The target is adenylate kinase from Candidatus Nomurabacteria.

Target sequence: MKISIIGQPGSGKSTLASKISDKFNIPYLQLDRFWFESGGNRLKSGDIEGVEKVRAYMKEKVTSFINDHDSWVSDGTYPRVQSIIVEHTDYVIFLDIPLYRRLFNHLKRTFKSDRHKELTKWDEFKFIYQIIRRTFIKGPKLKQFVLDHPDKIKVFKNYKEIEEYLNTL

Starting minibinder: QSKLEILKQRLKNAKAKRSLYLKRYIKLKKNLKNFDKKGKKAAKKELKQLKIVLKAYDILIKEFEEAIKKEEKKEKAKQ

All structures and binding effects here are computed estimates, untested by experiment.

What would you expect from the binder substitutions p.Arg24Leu and p.Tyr57Gln, in its first and second helices? The starting design has no reliable pose, so neither original residue has an assignable contact. Expect weaker binding, probably. The variant also lacks a reliable pose, leaving the decline unexplained and the starting design in place.

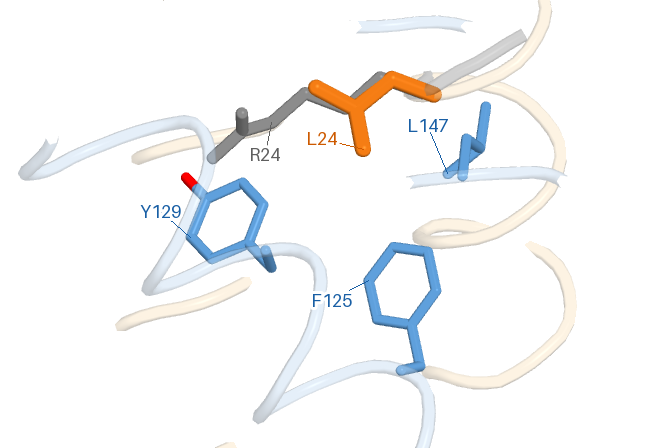
Binder p.Arg24Leu near target Phe125, Tyr129 and Leu147, with the old side chain gray, the new one orange and target residues blue. Throughout, dashed lines are the polar contacts of just the one model drawn; the discussion ignores those that don't recur across predictions.

What consequence do p.Arg24Tyr and p.Leu60Lys, again one per helix, have for the starting design? Predicted binding becomes weaker. No dependable pose emerges to show why, and the pair is dropped.

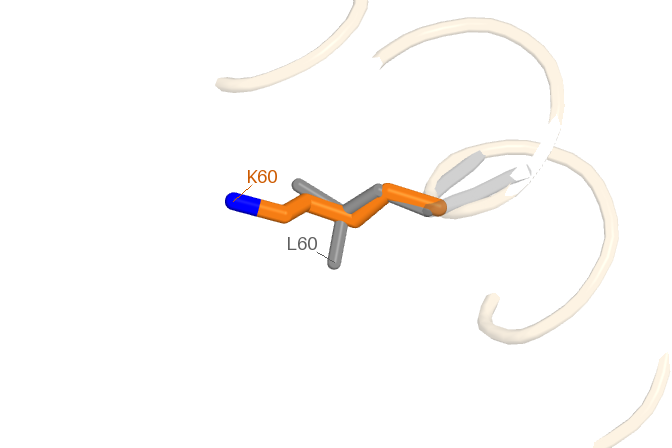
Binder p.Leu60Lys, with no target residue close enough to draw.

Are p.Glu46Lys and p.Gln49Met, both in the starting design's second helix, likely to be harmful? No, they are predicted to be about neutral. Reversing a charge and adding a hydrophobic side chain leaves the placement uncertain, and neither is kept.

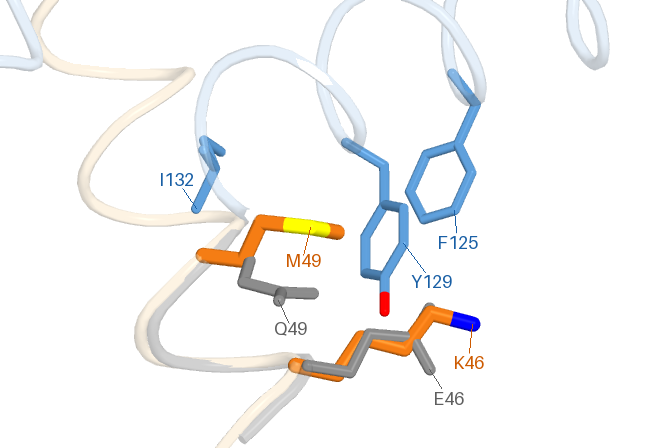
Binder p.Gln49Met and p.Glu46Lys near target Phe125, Tyr129 and Ile132.

Could you say whether p.Ala14Phe and p.Leu20Ala, which shift bulk along the starting design's first helix, are favorable? No, the prediction is unfavorable. There are still no trustworthy contacts to explain the result, and the starting design remains the best so far.

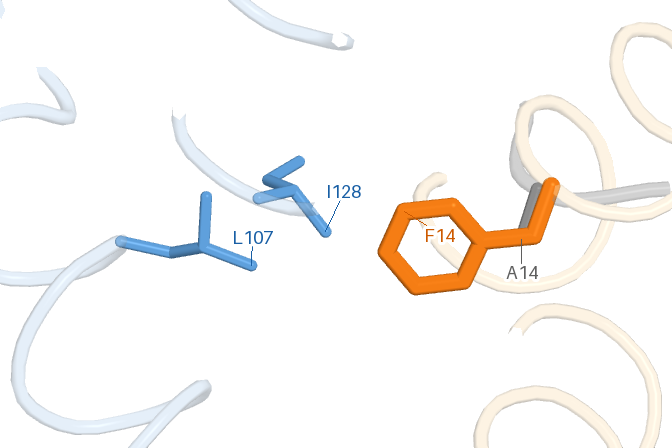
Binder p.Ala14Phe near target Leu107 and Ile128.

What would you expect from p.Lys17Met in the first helix and p.Glu63Trp in the second, replacing charged residues with no established partners? Expect stronger binding, probably. A credible pose appears, with Met17 against target Phe111, Lys121 and Glu124, and Trp63 against target Phe104, Lys108 and Lys112. Hydrophobic side chains plausibly suit these aromatic rings and lysine carbon chains better than charges do, though this round cannot divide the credit. This becomes the best design so far.

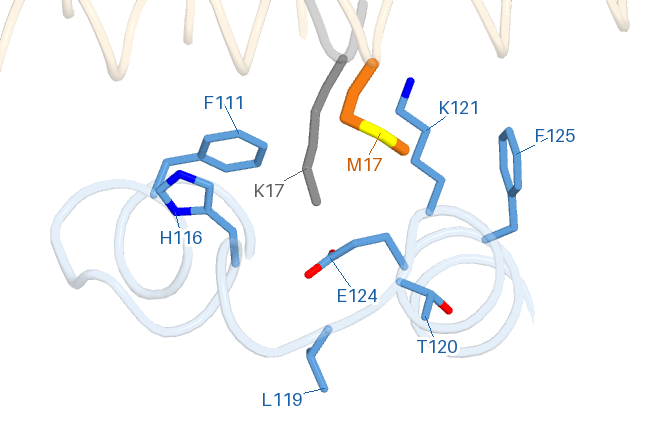
Binder p.Lys17Met among target Phe111, His116, Lys121, Glu124 and Phe125.

What consequence do p.Arg10Tyr and p.Trp63Glu have? Arg10, in the first helix, forms a salt bridge with target Asp114 and hydrogen-bonds to the backbone of Phe111 and Lys112, while Trp63 lies against target Phe104, Lys108 and Lys112. Predicted binding becomes much weaker. The pose turns uncertain even with Met17 present. Losing the arginine's polar bonds, the tryptophan's broad ring or both could be responsible, and both residues are retained.

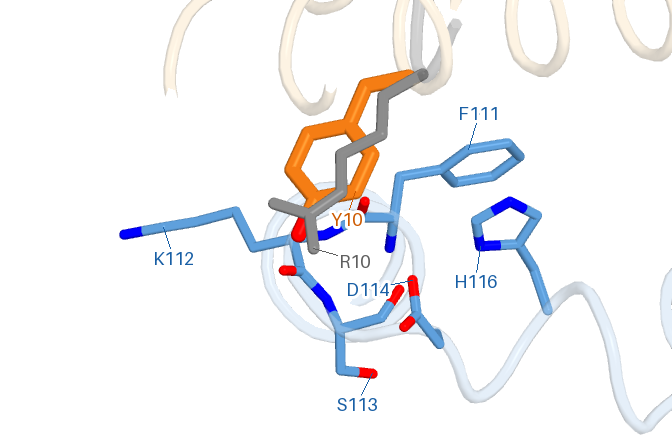
Binder p.Arg10Tyr near target Phe111, Lys112, Ser113, Asp114 and His116.

Are p.Tyr21Phe and p.Ile52His likely to be harmful? Tyr21, in the first helix, rests on target Phe125 and Ile128, and Ile52, in the second, on target Leu99 and Tyr100. No, they are predicted to be greatly beneficial, and both are carried forward. The new residues keep those partners, and His52 adds a hydrogen bond to the Tyr100 backbone. Binder Lys45 and Ala56 gain contact with target Phe136 and Tyr100, respectively, while binder Arg10 trades target Lys112 for closer packing on Phe111. The new bond may help fix the helix, and shedding a hydroxyl may suit the nonpolar patch, but neither effect is isolated.

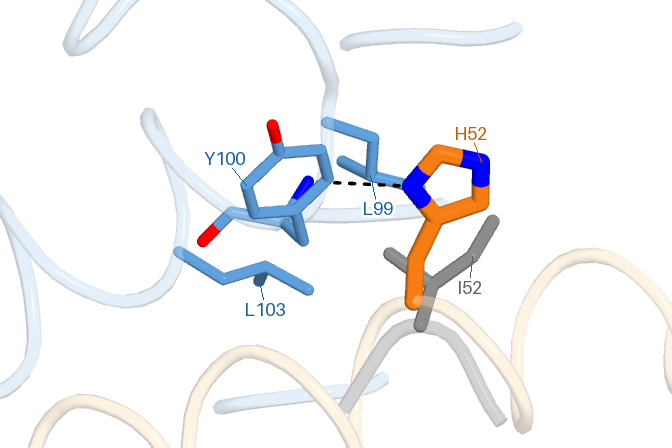
Binder p.Ile52His beside target Leu99, Tyr100 and Leu103.

Would you call p.Ala16Arg and p.Leu60Ile favorable? Ala16, in the first helix, only grazes target Lys121, whereas Leu60 nestles against target Phe104, Leu107 and Phe111. No, they are predicted to be very unfavorable, and this round is set aside. No reliable pose remains. Arginine may be repelled by the target lysine, or isoleucine, which branches closer to the backbone, may fit leucine's space poorly.

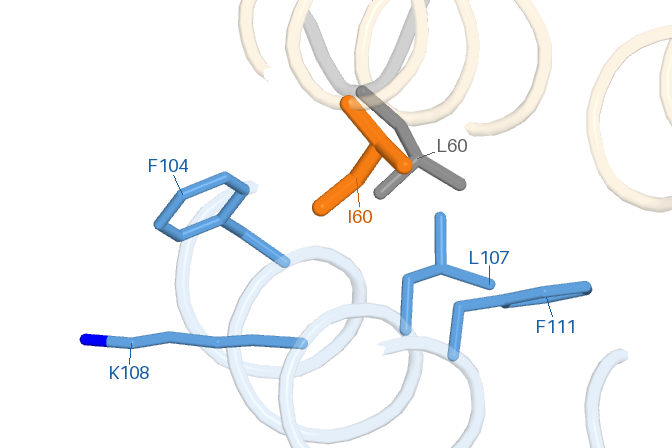
Binder p.Leu60Ile near target Phe104, Leu107, Lys108 and Phe111.

What would you expect from p.Arg10Glu and p.Glu46Ile? Arg10 now lies against target Phe111 and hydrogen-bonds to its backbone, and Glu46 hydrogen-bonds to target Tyr129. Expect much weaker binding, most likely. The placement becomes uncertain, and the pair is discarded. Glutamate cannot donate arginine's hydrogen bond and isoleucine's side chain cannot make one at all, so either loss may contribute.

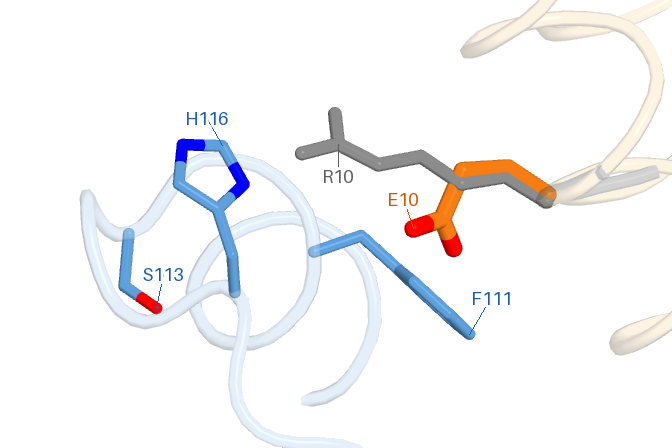
Binder p.Arg10Glu near target Phe111, Ser113 and His116.

What consequence do p.Phe21Arg and p.Glu46Leu have, given that Phe21 sits on target Phe125 and Ile128, and Glu46 bonds to target Tyr129? Predicted binding becomes much weaker, so neither is kept. Arg21 forms a salt bridge with target Glu124 in place of the ring's packing, and Leu46 finds no lasting partner. Binder His52 also loses its backbone hydrogen bond. The new charge pair apparently cannot repay these losses.

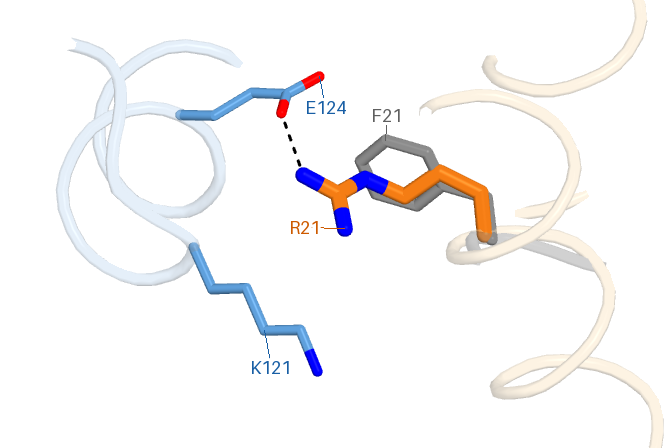
Binder p.Phe21Arg near target Lys121 and Glu124.

Are p.Phe21Ala and p.Leu60Asn likely to be harmful? Phe21 covers target Phe125 and Ile128, while Leu60 meets target Phe104, Leu107 and Phe111. Yes, they are predicted to be very harmful, and the best design so far stands. The model no longer places the binder reliably. Alanine probably leaves a gap at one hydrophobic patch, while asparagine brings a polar amide to the other.

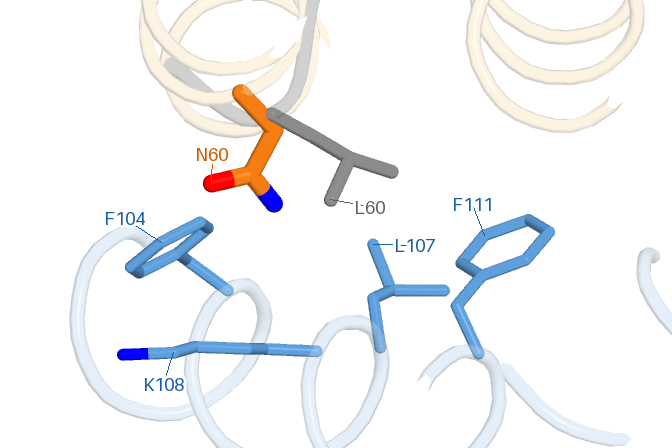
Binder p.Leu60Asn near target Phe104, Leu107, Lys108 and Phe111.

Could you say whether p.Phe21Ser and p.Ile59Val are favorable? Phe21 contacts target Phe125 and Ile128, and Ile59, in the second helix, contacts target Tyr100 and Phe104. No, the prediction is strongly unfavorable, and both are dropped. Val59 keeps the same partners, but Ser21 exchanges the ring's packing for a backbone hydrogen bond with target Glu124. Binder His52 loses its hydrogen bond, and binder Lys45 leaves target Phe136. The missing ring is the likelier cause, since every round that removes it fares badly, though always alongside another substitution.

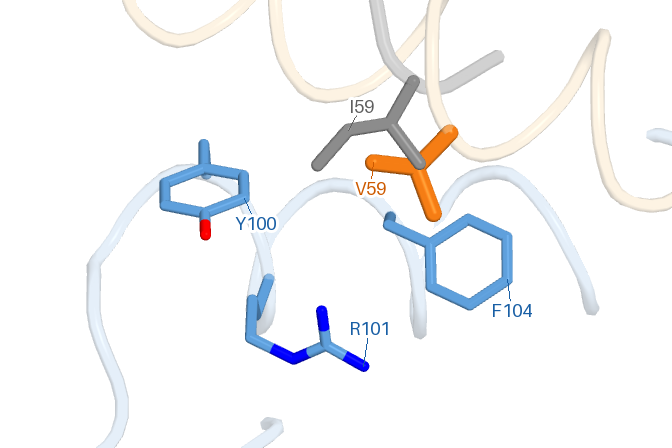
Binder p.Ile59Val beside target Tyr100, Arg101 and Phe104.

What would you expect from p.Ala56Trp and p.Leu60Val, a turn apart in the second helix? Ala56 fits against target Tyr100, Leu103 and Phe104, and Leu60 against target Phe104, Leu107 and Phe111. Expect much weaker binding, probably. The pose becomes unreliable, and the pair is not kept. Tryptophan may be too bulky where alanine already reaches the target, and valine may be too short to stand in for leucine.

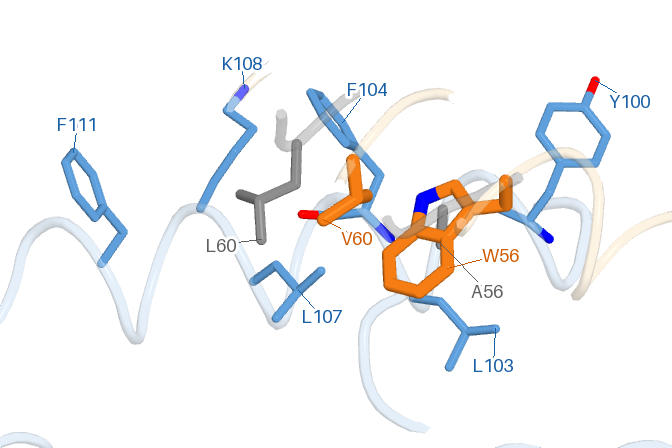
Binder p.Ala56Trp and p.Leu60Val near target Tyr100, Leu103, Phe104, Leu107, Lys108 and Phe111.

What consequence do p.Val53Pro and p.Lys55His have? Both lie in the second helix, with Val53 touching target Leu103 and Ile128, and Lys55 touching target Tyr100. Predicted binding becomes weaker, and the best design so far is unchanged. The new residues retain those partners, and Pro53 also reaches target Ile132. However, binder His52 loses its hydrogen bond, and binder Lys45 and Trp63 slip off target Phe136 and Lys112, respectively. Proline may distort the helix, which would account for losses spread along it.

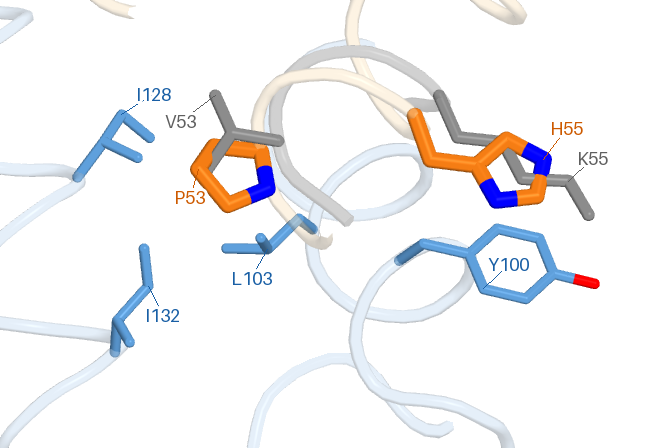
Binder p.Val53Pro and p.Lys55His near target Tyr100, Leu103, Ile128 and Ile132.

Are p.Ile59Leu and p.Lys74Arg likely to be harmful? Ile59 leans on target Tyr100 and Phe104, while Lys74, near the end of the second helix, has no consistent target contact. No, they are predicted to be beneficial, and both are kept. Leu59 touches the same rings and Arg74 likewise has no regular partner, so the contacts do not explain the gain. Leucine may fit more comfortably or support the helix better.

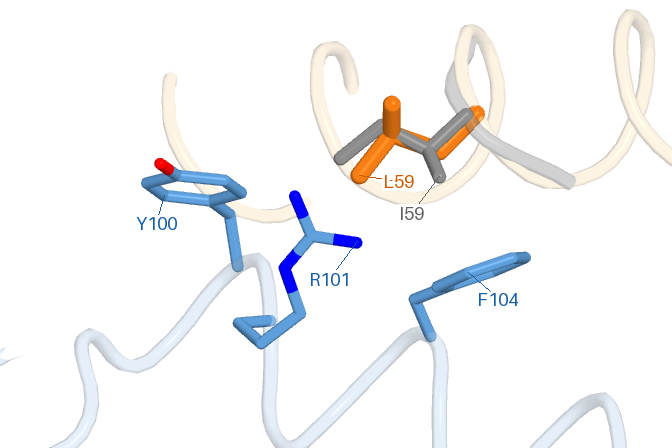
Binder p.Ile59Leu beside target Tyr100, Arg101 and Phe104.

Which design is best overall? It carries p.Lys17Met, p.Tyr21Phe, p.Ile52His, p.Ile59Leu, p.Glu63Trp and p.Lys74Arg. It has a confidently modeled interface and is predicted to bind far better than the starting design.

Final sequence: QSKLEILKQRLKNAKAMRSLFLKRYIKLKKNLKNFDKKGKKAAKKELKQLKHVLKAYDLLIKWFEEAIKKEEKREKAKQ

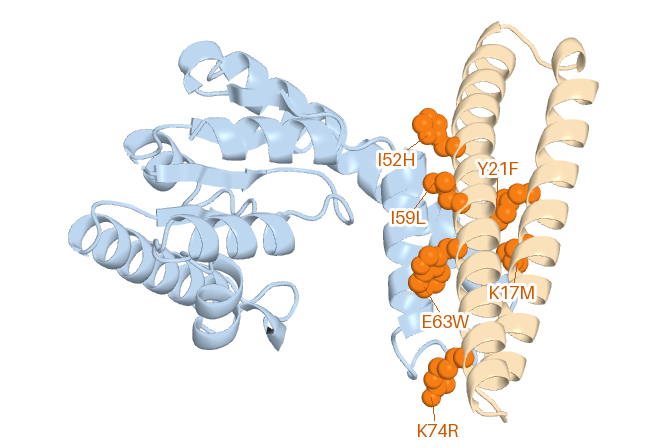
The final complex, with the target pale blue, the binder pale orange and the side chains that differ from the start as orange spheres.

What does this target want from a binder? The predictions favor hydrophobic coverage of its helical face. On the binder's first helix, that means flexible, nonpolar Met17 against target Lys121, Glu124 and Phe125, and aromatic Phe21 against target Phe125, Ile128 and Tyr129. On the second, small Ala56, the leucines at 59 and 60, and large Trp63 cover the target stretch from Tyr100 to Lys112. Binder Val53 and Tyr57 meet target Ile128, and binder Arg10 and Phe64 meet target Phe111.

Hydrogen bonds complement this packing: binder His52 to the target Tyr100 backbone, binder Arg24 and Glu46 to target Tyr129, and binder Tyr57 to target Glu124.

The predictions argue against small or charged residues at binder position 21, replacing Leu60 or Arg10, bulk at 56, proline at 53, nonpolar residues at 46 and a return to glutamate at 63. Because every substitution is tested in a pair, these single-position lessons remain inferences, best supported at 21 and 60, where several different replacements accompany a decline.